Mutations in a nanobody modelled against a DUF6894 domain protein

A lone histidine, on a helix next to an acidic loop, marked the site addressed here on a DUF6894 domain-containing protein from Alphaproteobacteria. The binder was a 117-residue nanobody. All structures and outcomes were computer predictions of how well the two proteins would fit together, and none was measured.

Target sequence: MPRYYFDIDDIEKRPDDEGEELEGLNAARIHAVTLSGELLKNFPDRFWSVGQWNVSCRDETGLILFVLHFFAQEAPAMGIPRGQAHERP

Starting nanobody: EVQLVESGGGLVQTGGSLRLSCTASGSISSLFSIGWYRQVPGTQYELVAGIYYRLIYYYEDSVKGRFTISRDNAKNTLYLQMNSLKPEDTGMYYCAGGPLGAATLSWGQGTQVTVSS

Residues are numbered sequentially along each chain, without an antibody numbering scheme. On the target, the site comprised helical residues His31, Thr34, Leu35, Glu38, Leu39 and Asn42, strand residues Phe6 and Ile8, and loop residues including Arg14, Asp16, Glu18, Gly19, Glu20 and Phe43. Every mutation was made in the nanobody, and each round was compared with the parent, the best design up to that point.

Round 1 combined Phe32Asp in CDR1 with Tyr52Ile in CDR2. Phe32 had packed against target Leu35, Glu38, Leu39 and Asn42, and Tyr52 against target Asn42 and Phe43. Predicted affinity was far lower, and no reliable pose emerged. A carboxylate probably suited the leucines and nearby glutamate poorly, although the two mutations could not be judged separately.

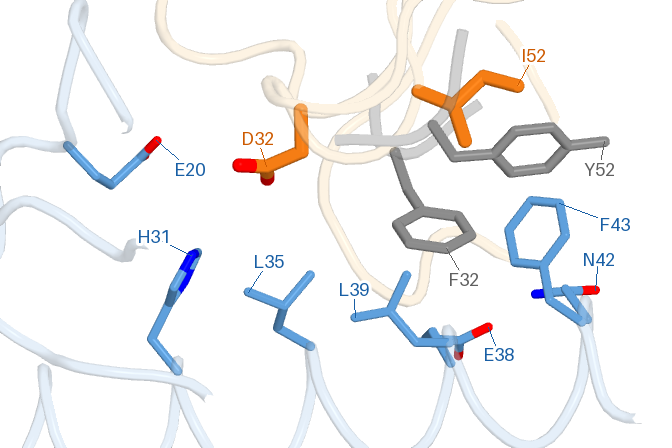
Phe32Asp and Tyr52Ile near target Leu35, Glu38, Leu39, Asn42 and Phe43, with old side chains gray, new ones orange and target residues blue. In every panel, a dashed line is a polar contact in that particular model; the discussion ignores those that don't recur across predictions.

Round 2 introduced Ile56Pro in CDR2, where the isoleucine lay against target Ile8, Arg14, Leu39 and Phe43. This was expected to reduce affinity greatly. The variant could not be placed with confidence, perhaps because proline both shortened the hydrophobic reach and constrained the loop backbone.

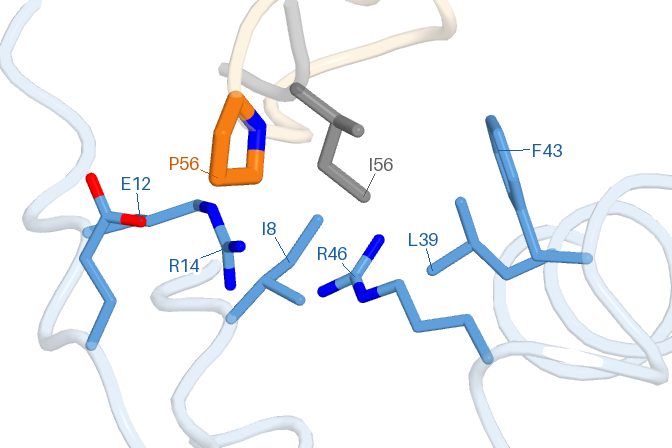
Ile56Pro, laid onto the parent's pose, near target Ile8, Arg14, Leu39 and Phe43.

In round 3, Arg54Gln replaced a CDR2 residue that formed salt bridges with target Asp16 and Glu20, rested on Glu18 and hydrogen-bonded to the Gly19 backbone. The variant was a much poorer predicted binder, with no dependable pose. Glutamine can donate hydrogen bonds but is shorter and neutral, which suggested that the acidic loop needed arginine's charge or reach.

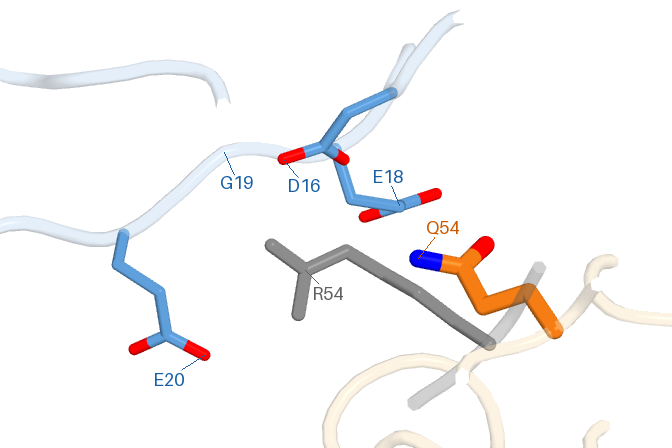
Arg54Gln beside target Asp16, Glu18, Gly19 and Glu20.

Round 4 tested Tyr53Val in CDR2. The tyrosine sat among target Phe6, Ile8, His31 and Leu35 and hydrogen-bonded to the histidine. Predicted affinity fell sharply, and the complex was left uncertain. Valine was probably too short to span strand and helix, and it had no hydroxyl to offer.

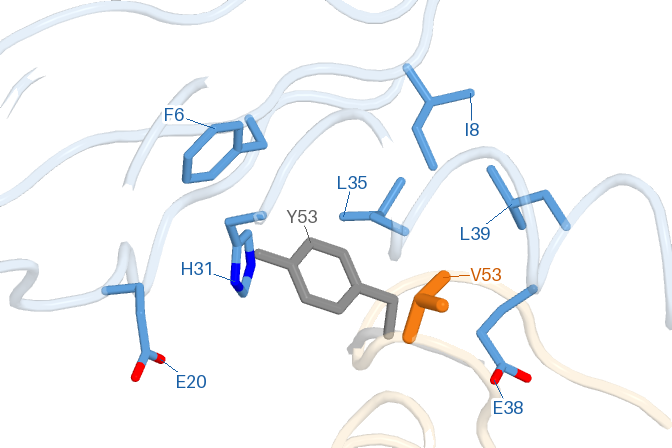
Tyr53Val among target Phe6, Ile8, His31 and Leu35.

Round 5 paired Tyr52Phe, at the contact with target Asn42 and Phe43, with Arg54Gln, at the salt bridges to target Asp16 and Glu20. The pair was expected to reduce affinity severely and gave no trustworthy pose. Arg54Gln had done as much alone, so the value of the Tyr52 hydroxyl remained unknown.

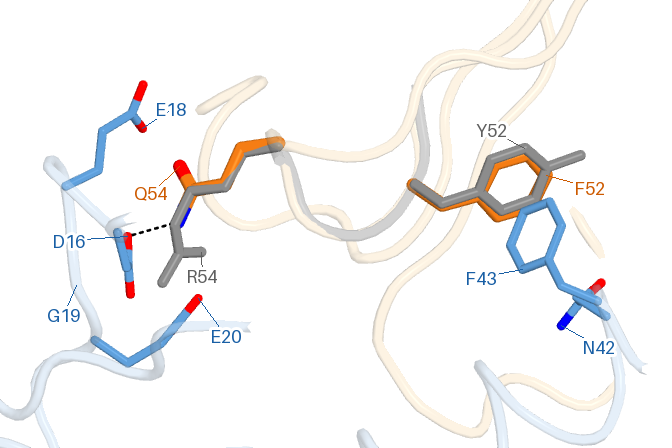
Arg54Gln and Tyr52Phe with target Asp16, Glu18, Glu20, Asn42 and Phe43.

Round 6 made Ser30Gly in CDR1 and Leu55Met in CDR2. Ser30 had no persistent contact, while Leu55 touched target Ile8, Arg14 and Asp16. Predicted affinity was higher, and this design became the parent. Met55 kept the same neighbours and Gly30 stayed free of steady contact, but nanobody Ser29 gained a hydrogen bond to target Glu18. Glycine may have let CDR1 adjust, or the flexible methionine may have fitted better; neither mutation was tested alone.

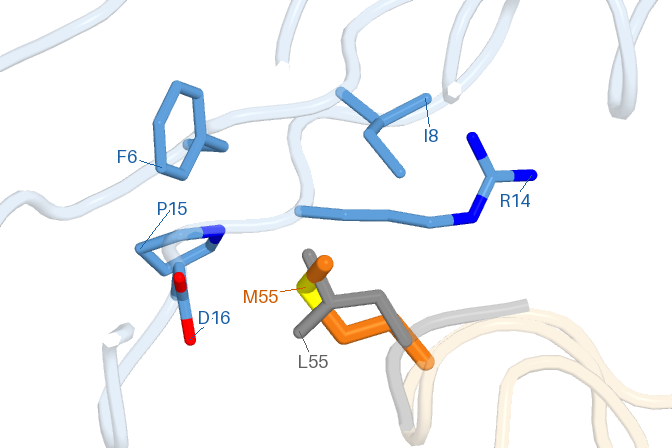
Leu55Met near target Ile8, Arg14 and Asp16.

Round 7 examined Phe32Leu, at a ring that in this parent met target Leu35, Glu38 and Leu39. The result was a far poorer predicted binder without a credible pose. Since leucine is also hydrophobic, the helix face seemed to require the size or flat shape of the ring.

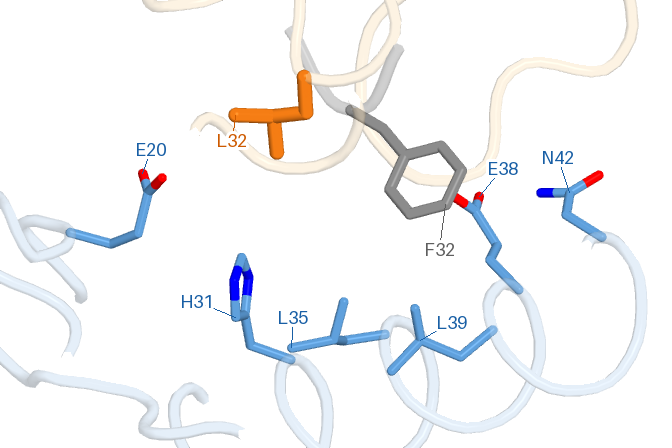
Phe32Leu facing target Leu35, Glu38, Leu39 and Asn42.

In round 8, Tyr52Asn accompanied Gly101Ser in CDR3. Tyr52 lay on target Asn42 and Phe43, and Gly101 only grazed target Glu38. Predicted affinity was much lower, and no pose was well supported. Lost aromatic packing or crowding by the serine could each have contributed.

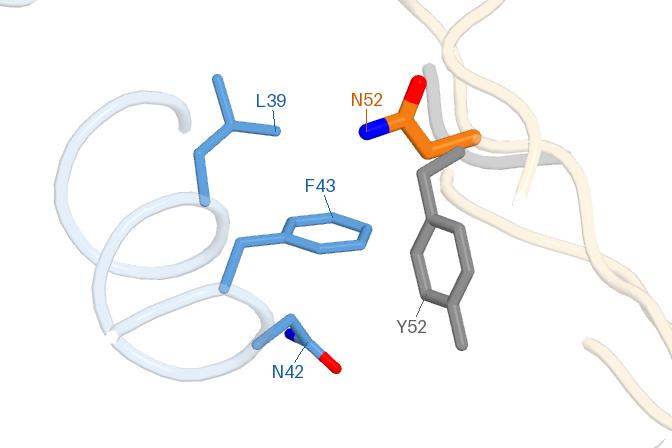
Tyr52Asn, laid onto the parent's pose, near target Leu39, Asn42 and Phe43.

Round 9 joined Phe32Met to Ile56Trp. Phe32 covered target Leu35, Glu38 and Leu39, and Ile56 touched target Ile8, Arg14, Leu39 and Phe43. Together they were expected to reduce affinity substantially, and the binding mode was unresolved. Methionine lacked the ring and tryptophan may have been too bulky, but their effects were not separable.

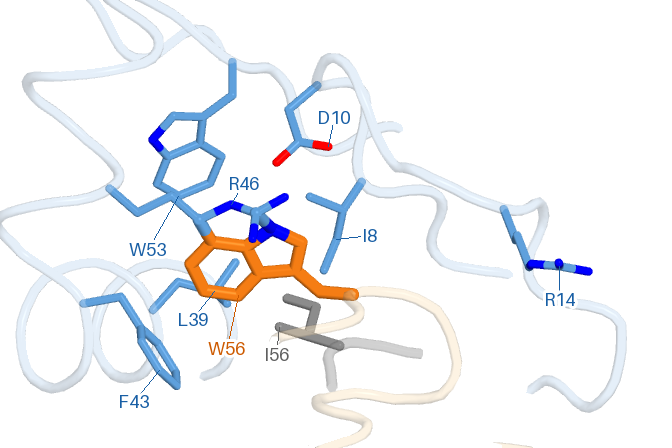
Ile56Trp near target Ile8, Arg14, Leu39 and Phe43.

Round 10 introduced Gly98Lys at a CDR3 position with no lasting target contact. The variant was a far better predicted binder and became the parent, retaining Gly30 and Met55. Lys98 formed a salt bridge with target Glu38. Elsewhere, nanobody Phe32 regained contact with target Asn42, and nanobody Arg54 packed against target Gly19 and Glu20. The long, positive side chain probably supplied a partner that the helix glutamate had lacked, and may have settled the rest of the interface.

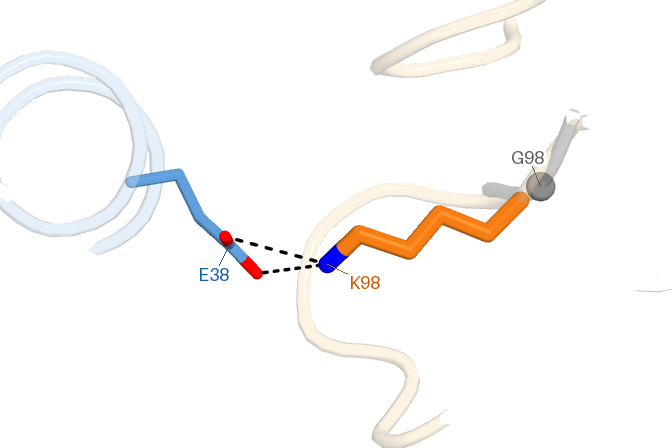
Gly98Lys beside target Glu38.

Round 11 tested Met55Ile, where methionine contacted target Ile8, Arg14 and Asp16. Predicted affinity was lower. Ile55 still touched Ile8 and Arg14 but no longer Asp16. Both leucine and methionine had reached that residue, so branching close to the backbone may have been the drawback.

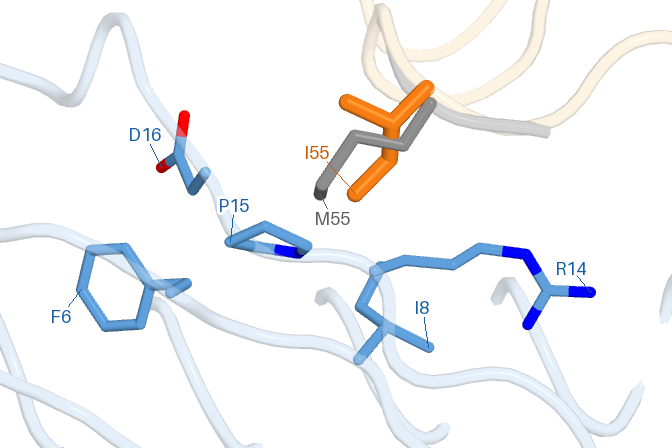
Met55Ile near target Ile8, Arg14 and Asp16.

In round 12, Tyr52Leu altered the side chain resting on target Asn42 and Phe43. This was expected to reduce affinity. Leu52 met target Leu39 and Phe43 but missed Asn42, while nanobody Phe32, Arg54 and Ile56 lost their packing on target Asn42, Glu20 and Phe43, respectively. The smaller residue apparently found a different fit that disturbed its neighbours.

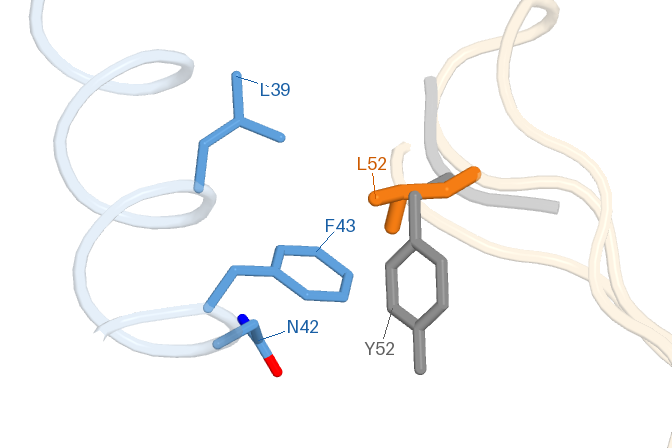
Tyr52Leu near target Leu39, Asn42 and Phe43.

Round 13 combined Ser29Thr in CDR1 with Leu100Glu in CDR3. Ser29 hydrogen-bonded to target Glu18, and Leu100 lay along target His31, Thr34, Leu35 and Glu38. Predicted affinity dropped steeply, and no convincing pose remained. Replacing hydrophobic packing with a negative charge near Glu38 was a plausible cause, though the threonine could not be excluded.

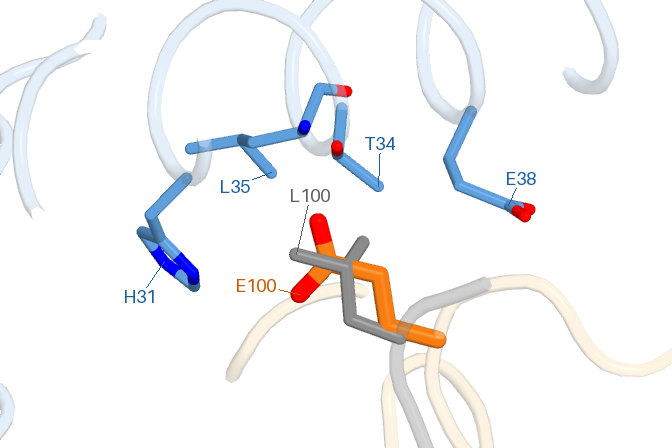
Leu100Glu against target His31, Thr34, Leu35 and Glu38.

Round 14 made Tyr53Leu. In this parent, the tyrosine packed against target Phe6, Ile8 and Leu35 and hydrogen-bonded to His31. The variant was a much poorer predicted binder. Leu53 kept Ile8 and Leu35 but lost Phe6 and the hydrogen bond. Nanobody Phe32 also parted from target Leu35, Arg54 from the target Gly19 backbone, and Ile56 from target Arg14. As with valine, an aliphatic side chain seemed unable to replace the ring and its hydroxyl.

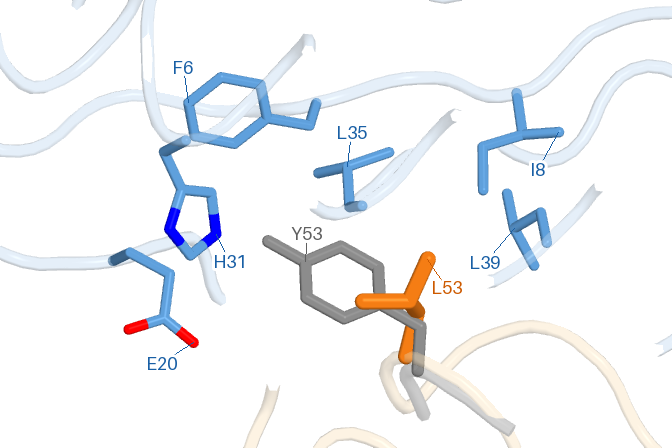
Tyr53Leu among target Phe6, Ile8, His31 and Leu35.

Round 15 introduced Leu100Tyr at the contact with target His31, Thr34, Leu35 and Glu38. A large reduction in affinity was expected, and the variant had no reliable placement. The space along the helix may have suited a compact nonpolar group better than a long, rigid ring with a polar tip.

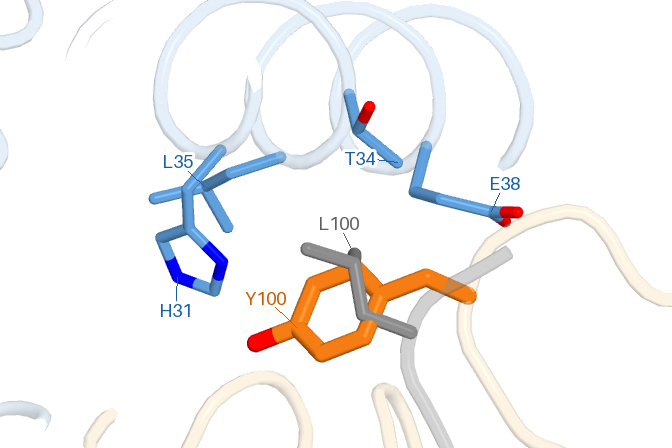
Leu100Tyr against target His31, Thr34, Leu35 and Glu38.

Round 16 tested Tyr52Trp, again beside target Asn42 and Phe43. Predicted affinity was lower. Trp52 stayed on Phe43 and hydrogen-bonded to Asn42 instead of packing against it. These contacts did not explain the decline, although with both leucine and tryptophan faring worse, tyrosine's size and shape appeared the better match.

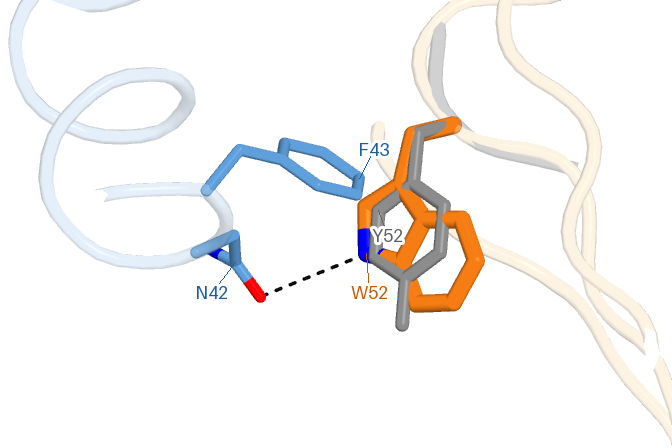
Tyr52Trp beside target Asn42 and Phe43.

Round 17 paired Tyr53Trp with Arg54Gln. Tyr53 engaged target Phe6, Ile8, His31 and Leu35, and Arg54 held the target loop from Asp16 to Glu20. This made a far poorer predicted binder, for which no firm pose was found. Arg54Gln alone had been very damaging in an earlier parent, so little could be inferred about the tryptophan.

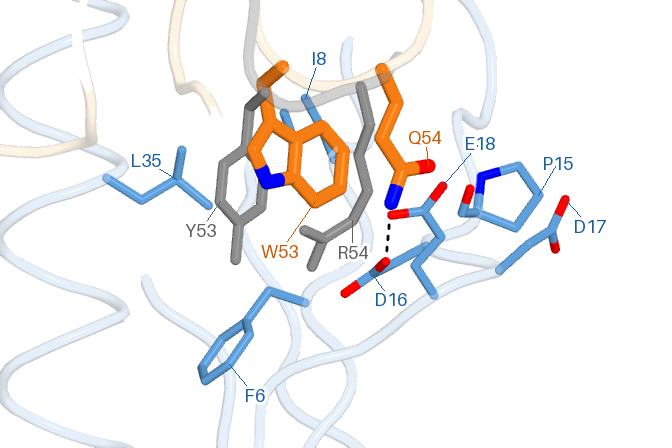
Tyr53Trp and Arg54Gln with target Phe6, Ile8, Asp16, Glu18 and Leu35.

In round 18, Phe32Asn replaced the ring lying on target Leu35, Glu38, Leu39 and Asn42. The mutation was expected to reduce affinity greatly. Asn32 made no stable contact. Nanobody Tyr52 gained a hydrogen bond to target Glu38 and packing on Leu39, but the hydrogen bonds from nanobody Ser29 and Arg54 to target Glu18 and Gly19 disappeared. A small polar residue probably could not cover the helix leucines.

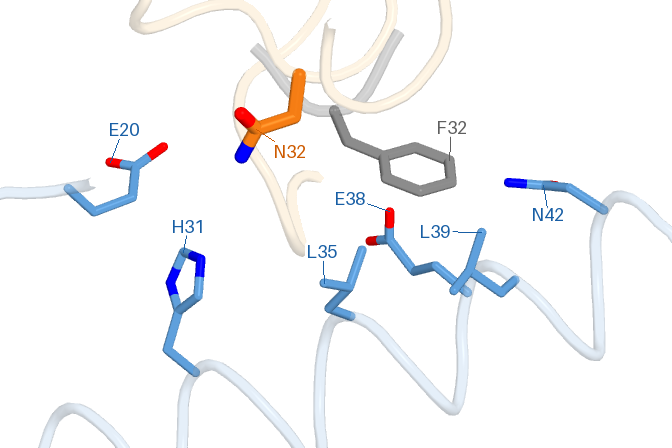
Phe32Asn facing target Leu35, Glu38, Leu39 and Asn42.

The best design overall came from round 10 and carried Ser30Gly, Leu55Met and Gly98Lys. Its predicted affinity was far higher than that of the starting nanobody, although its modelled interface was only moderately confident.

Final nanobody: EVQLVESGGGLVQTGGSLRLSCTASGSISGLFSIGWYRQVPGTQYELVAGIYYRMIYYYEDSVKGRFTISRDNAKNTLYLQMNSLKPEDTGMYYCAGKPLGAATLSWGQGTQVTVSS

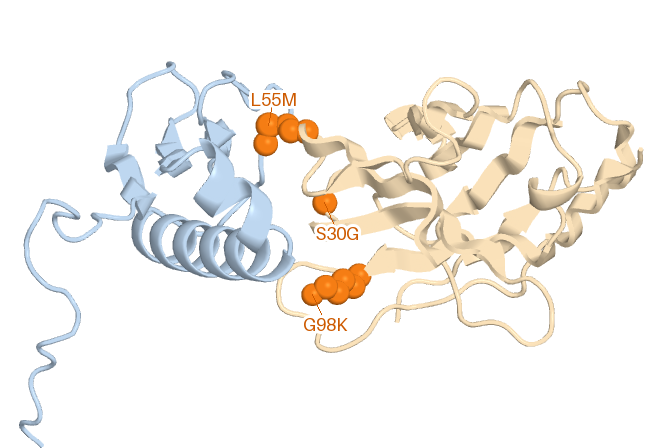
The final complex, with the target pale blue, the nanobody pale orange and side chains that differ from the start as orange spheres.

For this target, the predictions favored a hydrophobic core flanked by positive charges. On the nanobody, the core called for a phenylalanine ring at position 32 over target Leu35 and Leu39, and a tyrosine at 53 reaching target Phe6 and Ile8 while hydrogen-bonding to His31. Around these, the preferred residues were tyrosine at 52 against target Asn42 and Phe43, methionine over isoleucine at 55, isoleucine at 56 by target Arg14 and Phe43, and leucine at 100 along the helix. The charges were Arg54, facing target Asp16 and Glu20, and Lys98, facing target Glu38. Nanobody Ser29, Arg71 and Asn73 also engaged target Glu18, though none was tested alone.

The predictions argued against smaller, nonaromatic residues at nanobody positions 32 and 53, a neutral residue at 54, proline at 56, tyrosine at 100, and leucine or tryptophan at 52. Acidic side chains near target Glu38 also looked unfavorable, but were tried only alongside other mutations.